Nanobody changes against an ADF-H domain

A lone arginine stood out in a site otherwise rich in aspartate and glutamate. It belonged to the target, an ADF-H domain-containing protein from Streptomycetaceae, and the binder was a nanobody of 117 residues. All structures and shifts in binding described here came from computation, and none from measurement.

Target sequence: MVIVDKSGTAETYDDFLDQLPADEPRFVVYDLAFTVGGGERRKISLISWCPEGTTTKLRMVHSSTYNQVRNVLDGVAMYVQATDISDVEYSELVSRAS

Starting nanobody: QVQLQESGGGLVQPGGSLRLSCAASGSISSFSSIGWYRQAPGKQRELVAAILSSGRTYYADSVKGRFTISRDNAKNTVYLQMNSLKPEDTAVYYCTARDSEERVRYWGQGTQVTVSS

This is the structural model for those sequences.
Amino acid sequence: MVIVDKSGTAETYDDFLDQLPADEPRFVVYDLAFTVGGGERRKISLISWCPEGTTTKLRMVHSSTYNQVRNVLDGVAMYVQATDISDVEYSELVSRAS
Amino acid sequence: QVQLQESGGGLVQPGGSLRLSCAASGSISSFSSIGWYRQAPGKQRELVAAILSSGRTYYADSVKGRFTISRDNAKNTVYLQMNSLKPEDTAVYYCTARDSEERVRYWGQGTQVTVSS
């Protein structure tokens, strides 16, 4: 299990996506910065990354660990479960946060 | 109901090139992602490349610099240009697409790529 703590805006977000492994799960705590109605907003998001190529054993460990991760985190305003890179595009996260 | 049809697989020598095509029965701009997975015998299916609705591309590390994914929205077709092929690239290559609204993933039937001397 790996927890990645990141923050950023649209311009820096693609660097984060390039770090996601195609075949291993991760938990990401991302401090999402975006604009709504001319005002700047931030939401801390927990992203459960479990891509299609994840083995059955790793998928089971990831799933069983999810509740433990949620229980130790404070201030998370948004929870995202992702199995495809399109689930974690910046525009997708902003749509959910808004 | 979406249908994906792969073509372009075959036998090629190491160092050679192939271009795979995936024709979709509907508009590819409506998918959140479309791309390619591959599966060698006895191994898990793994991502090779994807192109997102935004136009952003994503590649597995093992193919970066050798493979290029592209799309032609007018033809509803996605291409995978595979250069500098190696024996470890041998696999069945599957076209796959993800519909963001339905959160449904569609798979093609696969096309065999064999890299052998």

Numbering ran sequentially along each chain, without an antibody scheme, and "position" always meant a place in the binder. In the starting model, CDR2 lay against the target's D14, L17, D18, I85 and E89. CDR3 arginines paired with its D84 and D87, and one came close to that lone arginine, R96. Each candidate was built on the best design so far, the incumbent, and compared with it.

Candidate 1 changed S to L at position 33 in CDR1 and R to H at position 56 in CDR2. S33 had hydrogen bonded to target D84, while R56 had lain against D14 and L17 and formed salt bridges with D14 and D18. Predicted affinity rose sharply, and both changes were carried forward. L33 rested on target S86, and H56 kept contact with D14 and hydrogen bonded to D18. Binder Y37 gained a bond to D84, and binder S53 gained bonds to E89. The shorter histidine may have let CDR2 settle better, though neither change was tested alone.

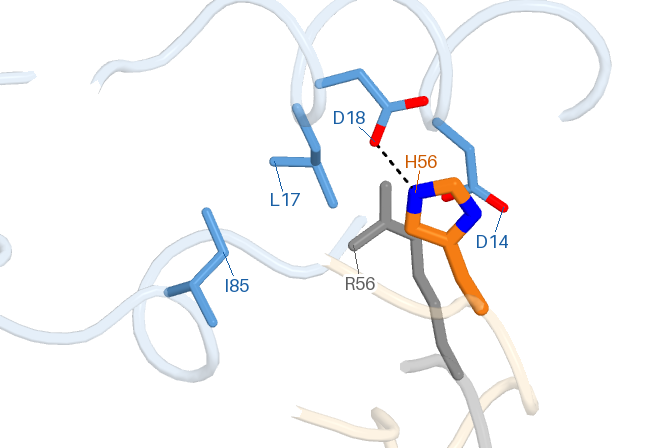
R to H at position 56 near target D14, L17, D18 and I85, with the old side chain gray, the new one orange and target residues blue. Dashes in these pictures mark polar contacts in a single prediction; the text counts only contacts that most of the models share.

Candidate 2 changed L to G at position 33 and S to A at position 53. L33 had touched target S86, and S53 had bonded to E89 through both backbone and side chain. Predicted affinity fell steeply. No reliable binding pose emerged. Alanine lacks the hydroxyl that bonded to the carboxylate, and glycine may have loosened CDR1, so either could have been responsible.

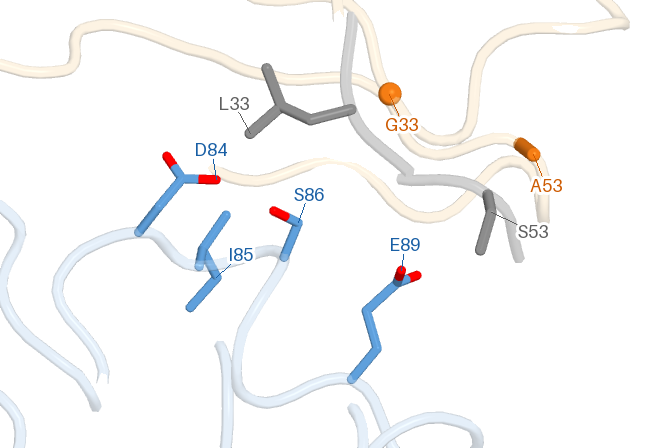
L to G at position 33 and S to A at position 53, laid onto the earlier pose near target D84, I85, S86 and E89.

Candidate 3 changed T to R at position 57, where the threonine had only grazed target D18. Predicted affinity rose, making this the incumbent. The arginine scarcely reached D18 either, but binder Q44 and R45 gained contacts with target G53, and binder Y58 traded contact with A22 for D18. Extra positive charge may have suited the acidic surface, though no direct contact explained the gain.

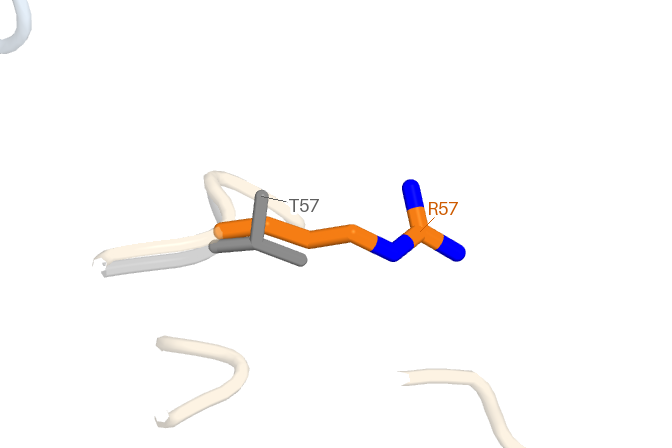
T to R at position 57, with no target residue near enough to draw.

Candidate 4 changed L to V at position 52 and S to K at position 53. L52 had lain against target I85 and E89, and S53 had held its bonds to E89. The result was a fall in predicted affinity. Valine no longer reached I85, and lysine kept only the backbone bond, forming no salt bridge. Binder S54 gained a bond to E89, but Y37 lost its bond to D84. Poorer nonpolar packing and the missing hydroxyl were both plausible costs.

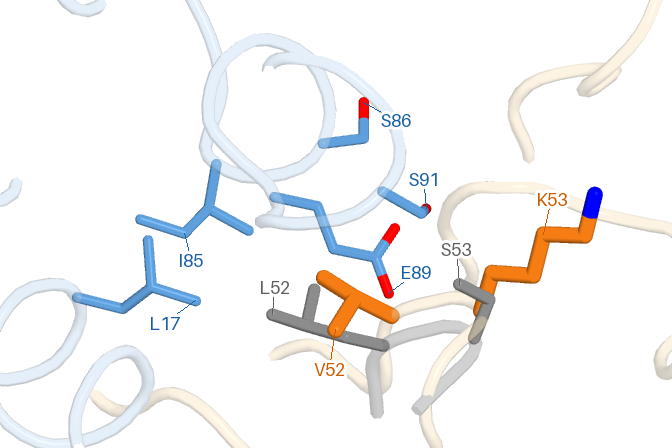
L to V at position 52 and S to K at position 53, near target L17, I85, S86, E89 and S91.

Candidate 5 changed S to P at position 32 and R to K at position 98 in CDR3. S32 had brushed target S86 and E89, while R98 had formed salt bridges with D84 and D87 and a hydrogen bond to S86. Predicted affinity dropped a long way. Proline remained peripheral, lysine kept D87 and S86 but lost D84, and binder Y58 came off L17 and D18. A stiffened CDR1 or the lost bridge might have accounted for it.

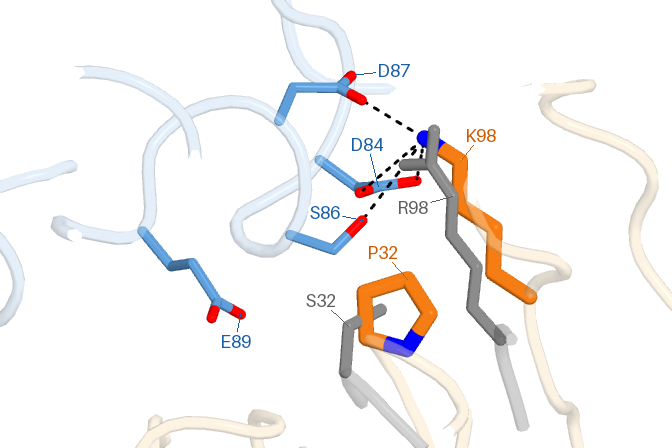
S to P at position 32 and R to K at position 98, near target D84, S86, D87 and E89.

Candidate 6 changed L back to S at position 33 and R to K at position 98. L33 had rested on target S86, and R98 had engaged D84, S86 and D87. Predicted affinity went up, and both changes entered the incumbent. S33 made only glancing contact with S86 and E89, and K98 kept just the D87 salt bridge, so the contacts did not explain the rise. In hindsight, proline became the likelier liability in candidate 5, and histidine the likelier asset in candidate 1.

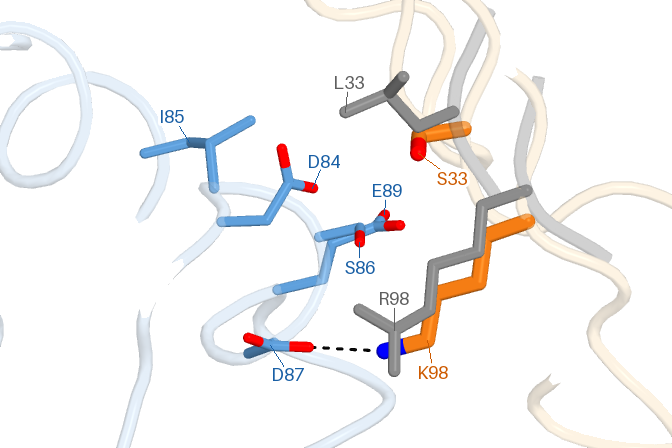
L to S at position 33 and R to K at position 98, near target D84, I85, S86, D87 and E89.

Candidate 7 changed S to A at position 53 and K to L at position 98, residues that had bonded to target E89 and D87 respectively. A large fall in predicted affinity followed. The binder shifted its pose, and neither new residue held a stable contact. Nonpolar side chains cannot hydrogen bond to carboxylates, so the changes probably removed two anchors at once.

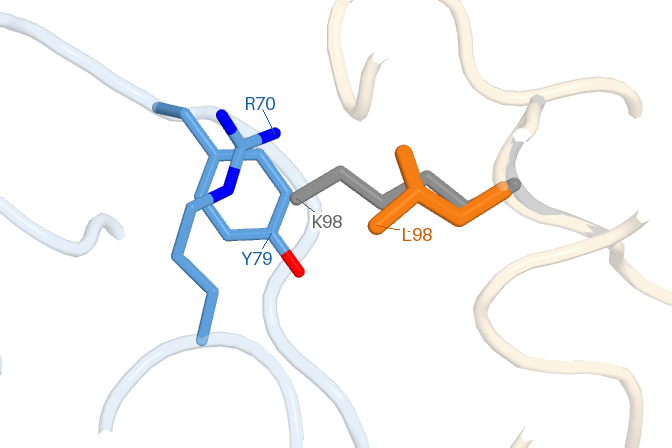
K to L at position 98, with the old binder laid onto the new pose near target R70 and Y79.

Candidate 8 changed R to N at both positions 103 and 105. R103 had paired with target E92 while sitting near the like charge of R96. R105 had lain against D84, formed a salt bridge with it and bonded to S86. Predicted affinity held about level, and the incumbent stayed. Neither asparagine kept a lasting contact. These salt bridges may have been worth little, or relief from R96 may have offset their loss.

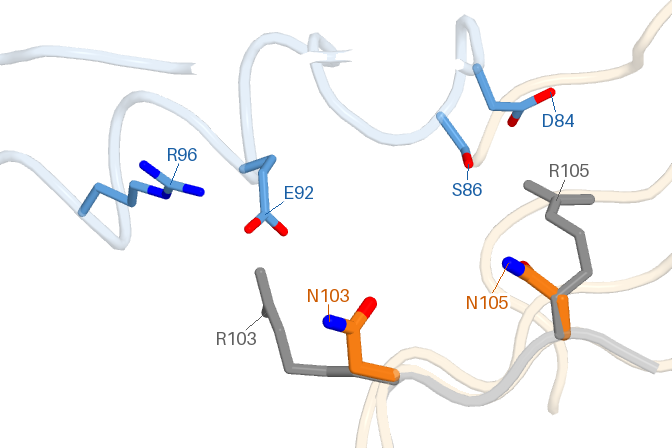
R to N at positions 103 and 105, near target D84, S86, E92 and R96.

Candidate 9 changed S to Y at position 54 and R to H at position 105. S54 had hydrogen bonded to target D14, and R105 had engaged D84 and S86. Predicted affinity fell. Tyrosine lost the D14 bond and merely skimmed E89, while histidine leaned on D84 without the polar bonds. Since candidate 8 had tolerated losing R105, the bulky ring at position 54 seemed the likelier cause.

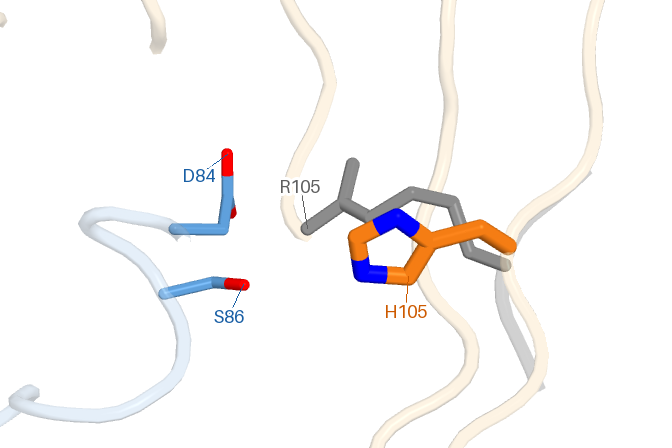
R to H at position 105, near target D84 and S86.

Candidate 10 changed S to L at position 32 and K to R at position 98. S32 had been in faint contact with target E89, and K98 had paired with D87. Predicted affinity sank heavily. Leucine only grazed D14, and arginine found no stable partner. Arginine had reached D87 in earlier designs, so the leucine may have disturbed how the binder sat.

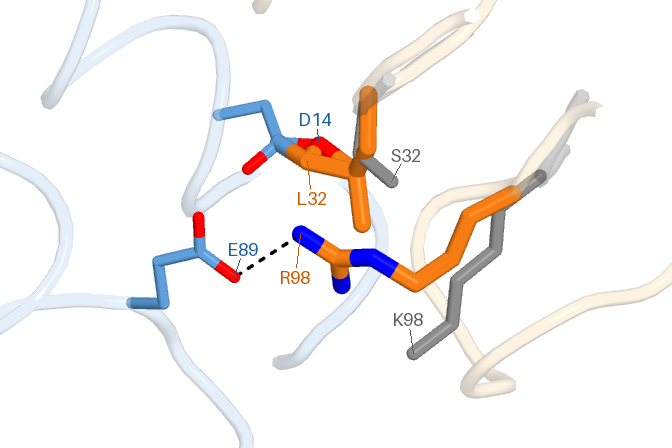
S to L at position 32 and K to R at position 98, with the old binder laid onto the new pose near target D14 and E89.

Candidate 11 changed S to P at position 53 and Y to S at position 58. S53 had bonded to target E89. Y58 had packed against L17, D18 and I85 and hydrogen bonded to the backbone of L20 and A22. The fall in predicted affinity was large. The model gave no dependable pose. Proline has neither a hydroxyl nor a backbone NH to offer E89, and serine was probably too small to replace the tyrosine.

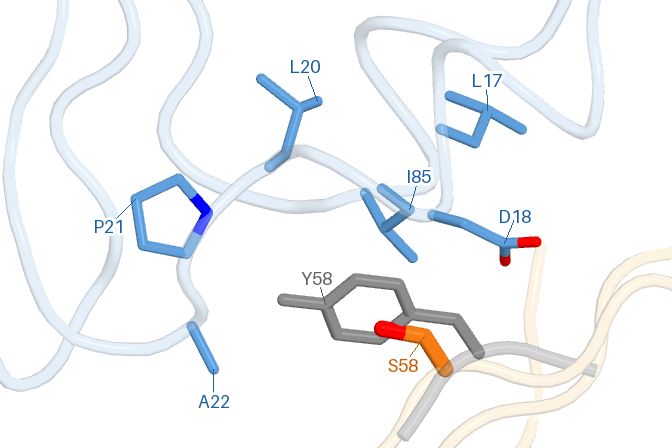
Y to S at position 58, near target L17, D18, L20, P21, A22 and I85.

Candidate 12 changed S to K at position 32 and R to L at position 105. S32 had brushed target E89, and R105 had bonded to D84 and S86. Predicted affinity barely moved, so neither change was kept. K32 formed a salt bridge with E92, L105 rested on D84, and binder R45 lost its bridge to target E52. Gains and losses may have cancelled, and R105 again looked dispensable.

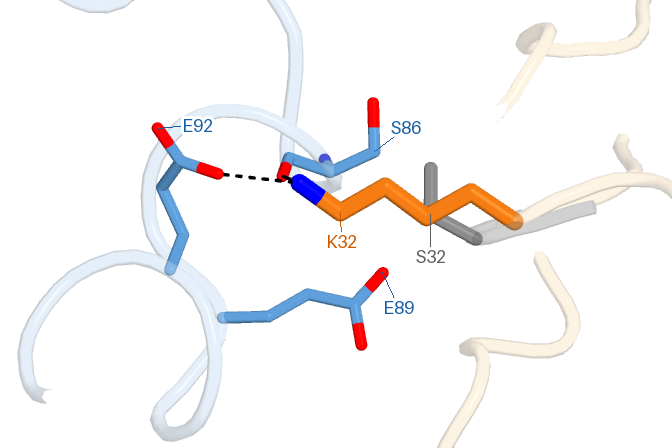
S to K at position 32, near target S86, E89 and E92.

Candidate 13 changed S to K at position 32 and R to N at position 57. The old residues had only skimmed target E89 and D18 respectively. Predicted affinity was essentially unchanged, and the incumbent remained. The new residues were just as peripheral, and K32 made no bridge to E92 this time. Net charge was preserved, which fitted a general electrostatic role for R57 without proving one.

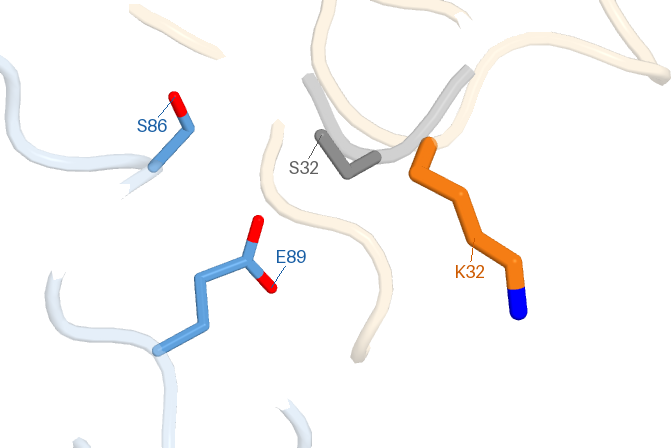
S to K at position 32, near target S86 and E89.

Candidate 14 changed H to R at position 56 and K to R at position 98. H56 had touched target D14 and bonded to D18, and K98 had paired with D87. Predicted affinity fell far below the incumbent's. No trustworthy pose was found. Restoring both original arginines suggested that side-chain shape mattered more here than positive charge alone.

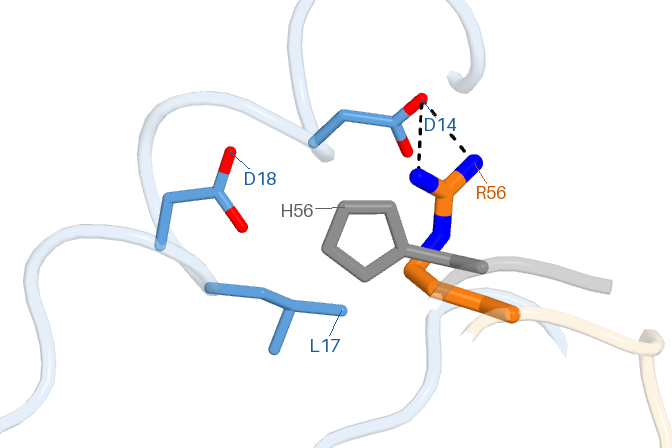
H to R at position 56, near target D14, L17 and D18.

Candidate 15 changed H to R at position 56 and E to D at position 102. H56 had engaged target D14 and D18, whereas E102 had no regular partner. Predicted affinity fell sharply. D102 also stayed free. R56 formed a salt bridge with D18 and bonded to the backbone of D14, but binder Y58 lost contact with L17. The longer arginine may have gained its bonds at the expense of neighbouring packing.

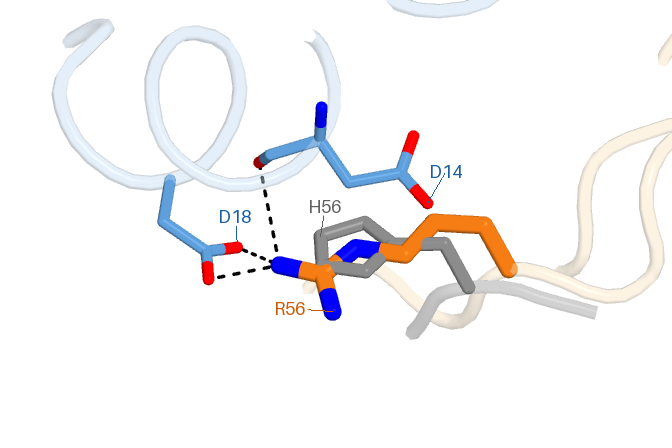
H to R at position 56, near target D14 and D18.

Candidate 16 changed S to N at position 53 and H to N at position 56. S53 had bonded to target E89, and H56 had engaged D14 and D18. Predicted affinity declined steeply. The binder had no well-defined pose. Asparagine can donate hydrogen bonds, so polarity alone was apparently insufficient at one or both positions.

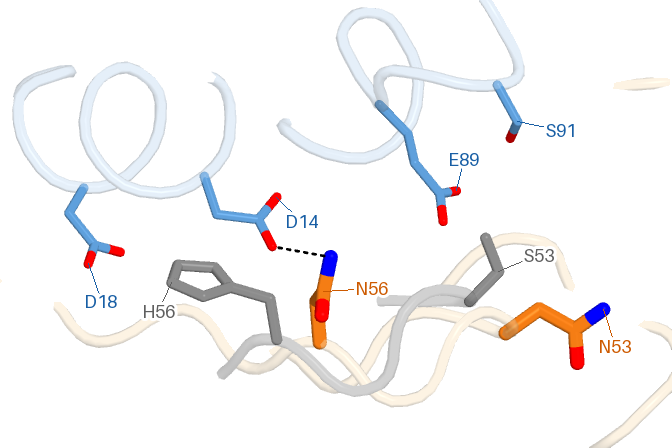
S to N at position 53 and H to N at position 56, near target D14, D18, E89 and S91.

Candidate 6 was the best design overall, with a confidently modelled interface and predicted affinity far above the start. Its net changes were R to H at position 56, T to R at position 57 and R to K at position 98.

Final nanobody: QVQLQESGGGLVQPGGSLRLSCAASGSISSFSSIGWYRQAPGKQRELVAAILSSGHRYYADSVKGRFTISRDNAKNTVYLQMNSLKPEDTAVYYCTAKDSEERVRYWGQGTQVTVSS

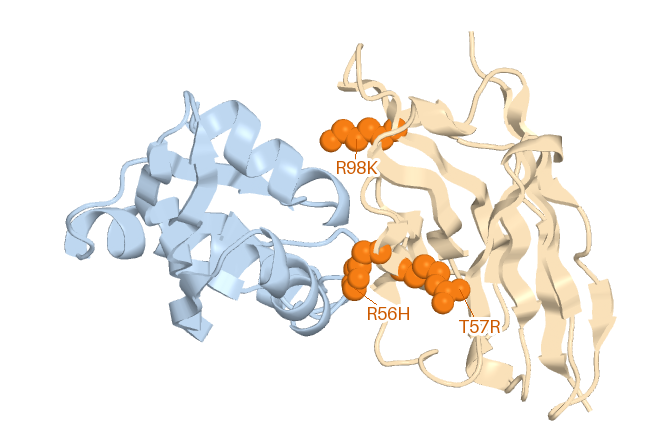
The whole final complex, with the target pale blue, the binder pale orange and side chains that differ from the start as orange spheres.

The predictions favored compact hydrogen-bond donors in CDR2 facing the target's acids: serine at position 53 for E89, serine at 54 for D14, and histidine at 56 for D14 and D18. They favored leucine at 52, tyrosine at 58 across L17 and I85, and lysine at 98 paired with D87. Arginine at 57 helped without a close contact. Framework residues Y37, Q44 and R45, which were never varied, supported the interface at target D84, E52 and G53. Positions 103 and 105 tolerated losing their arginines.

The predictions argued against replacing S53, restoring arginine at 56, putting leucine at 98, or placing proline or leucine at 32, although each was tested only alongside another change. Even on this acidic surface, they favored well-fitted side chains over a greater number of salt bridges.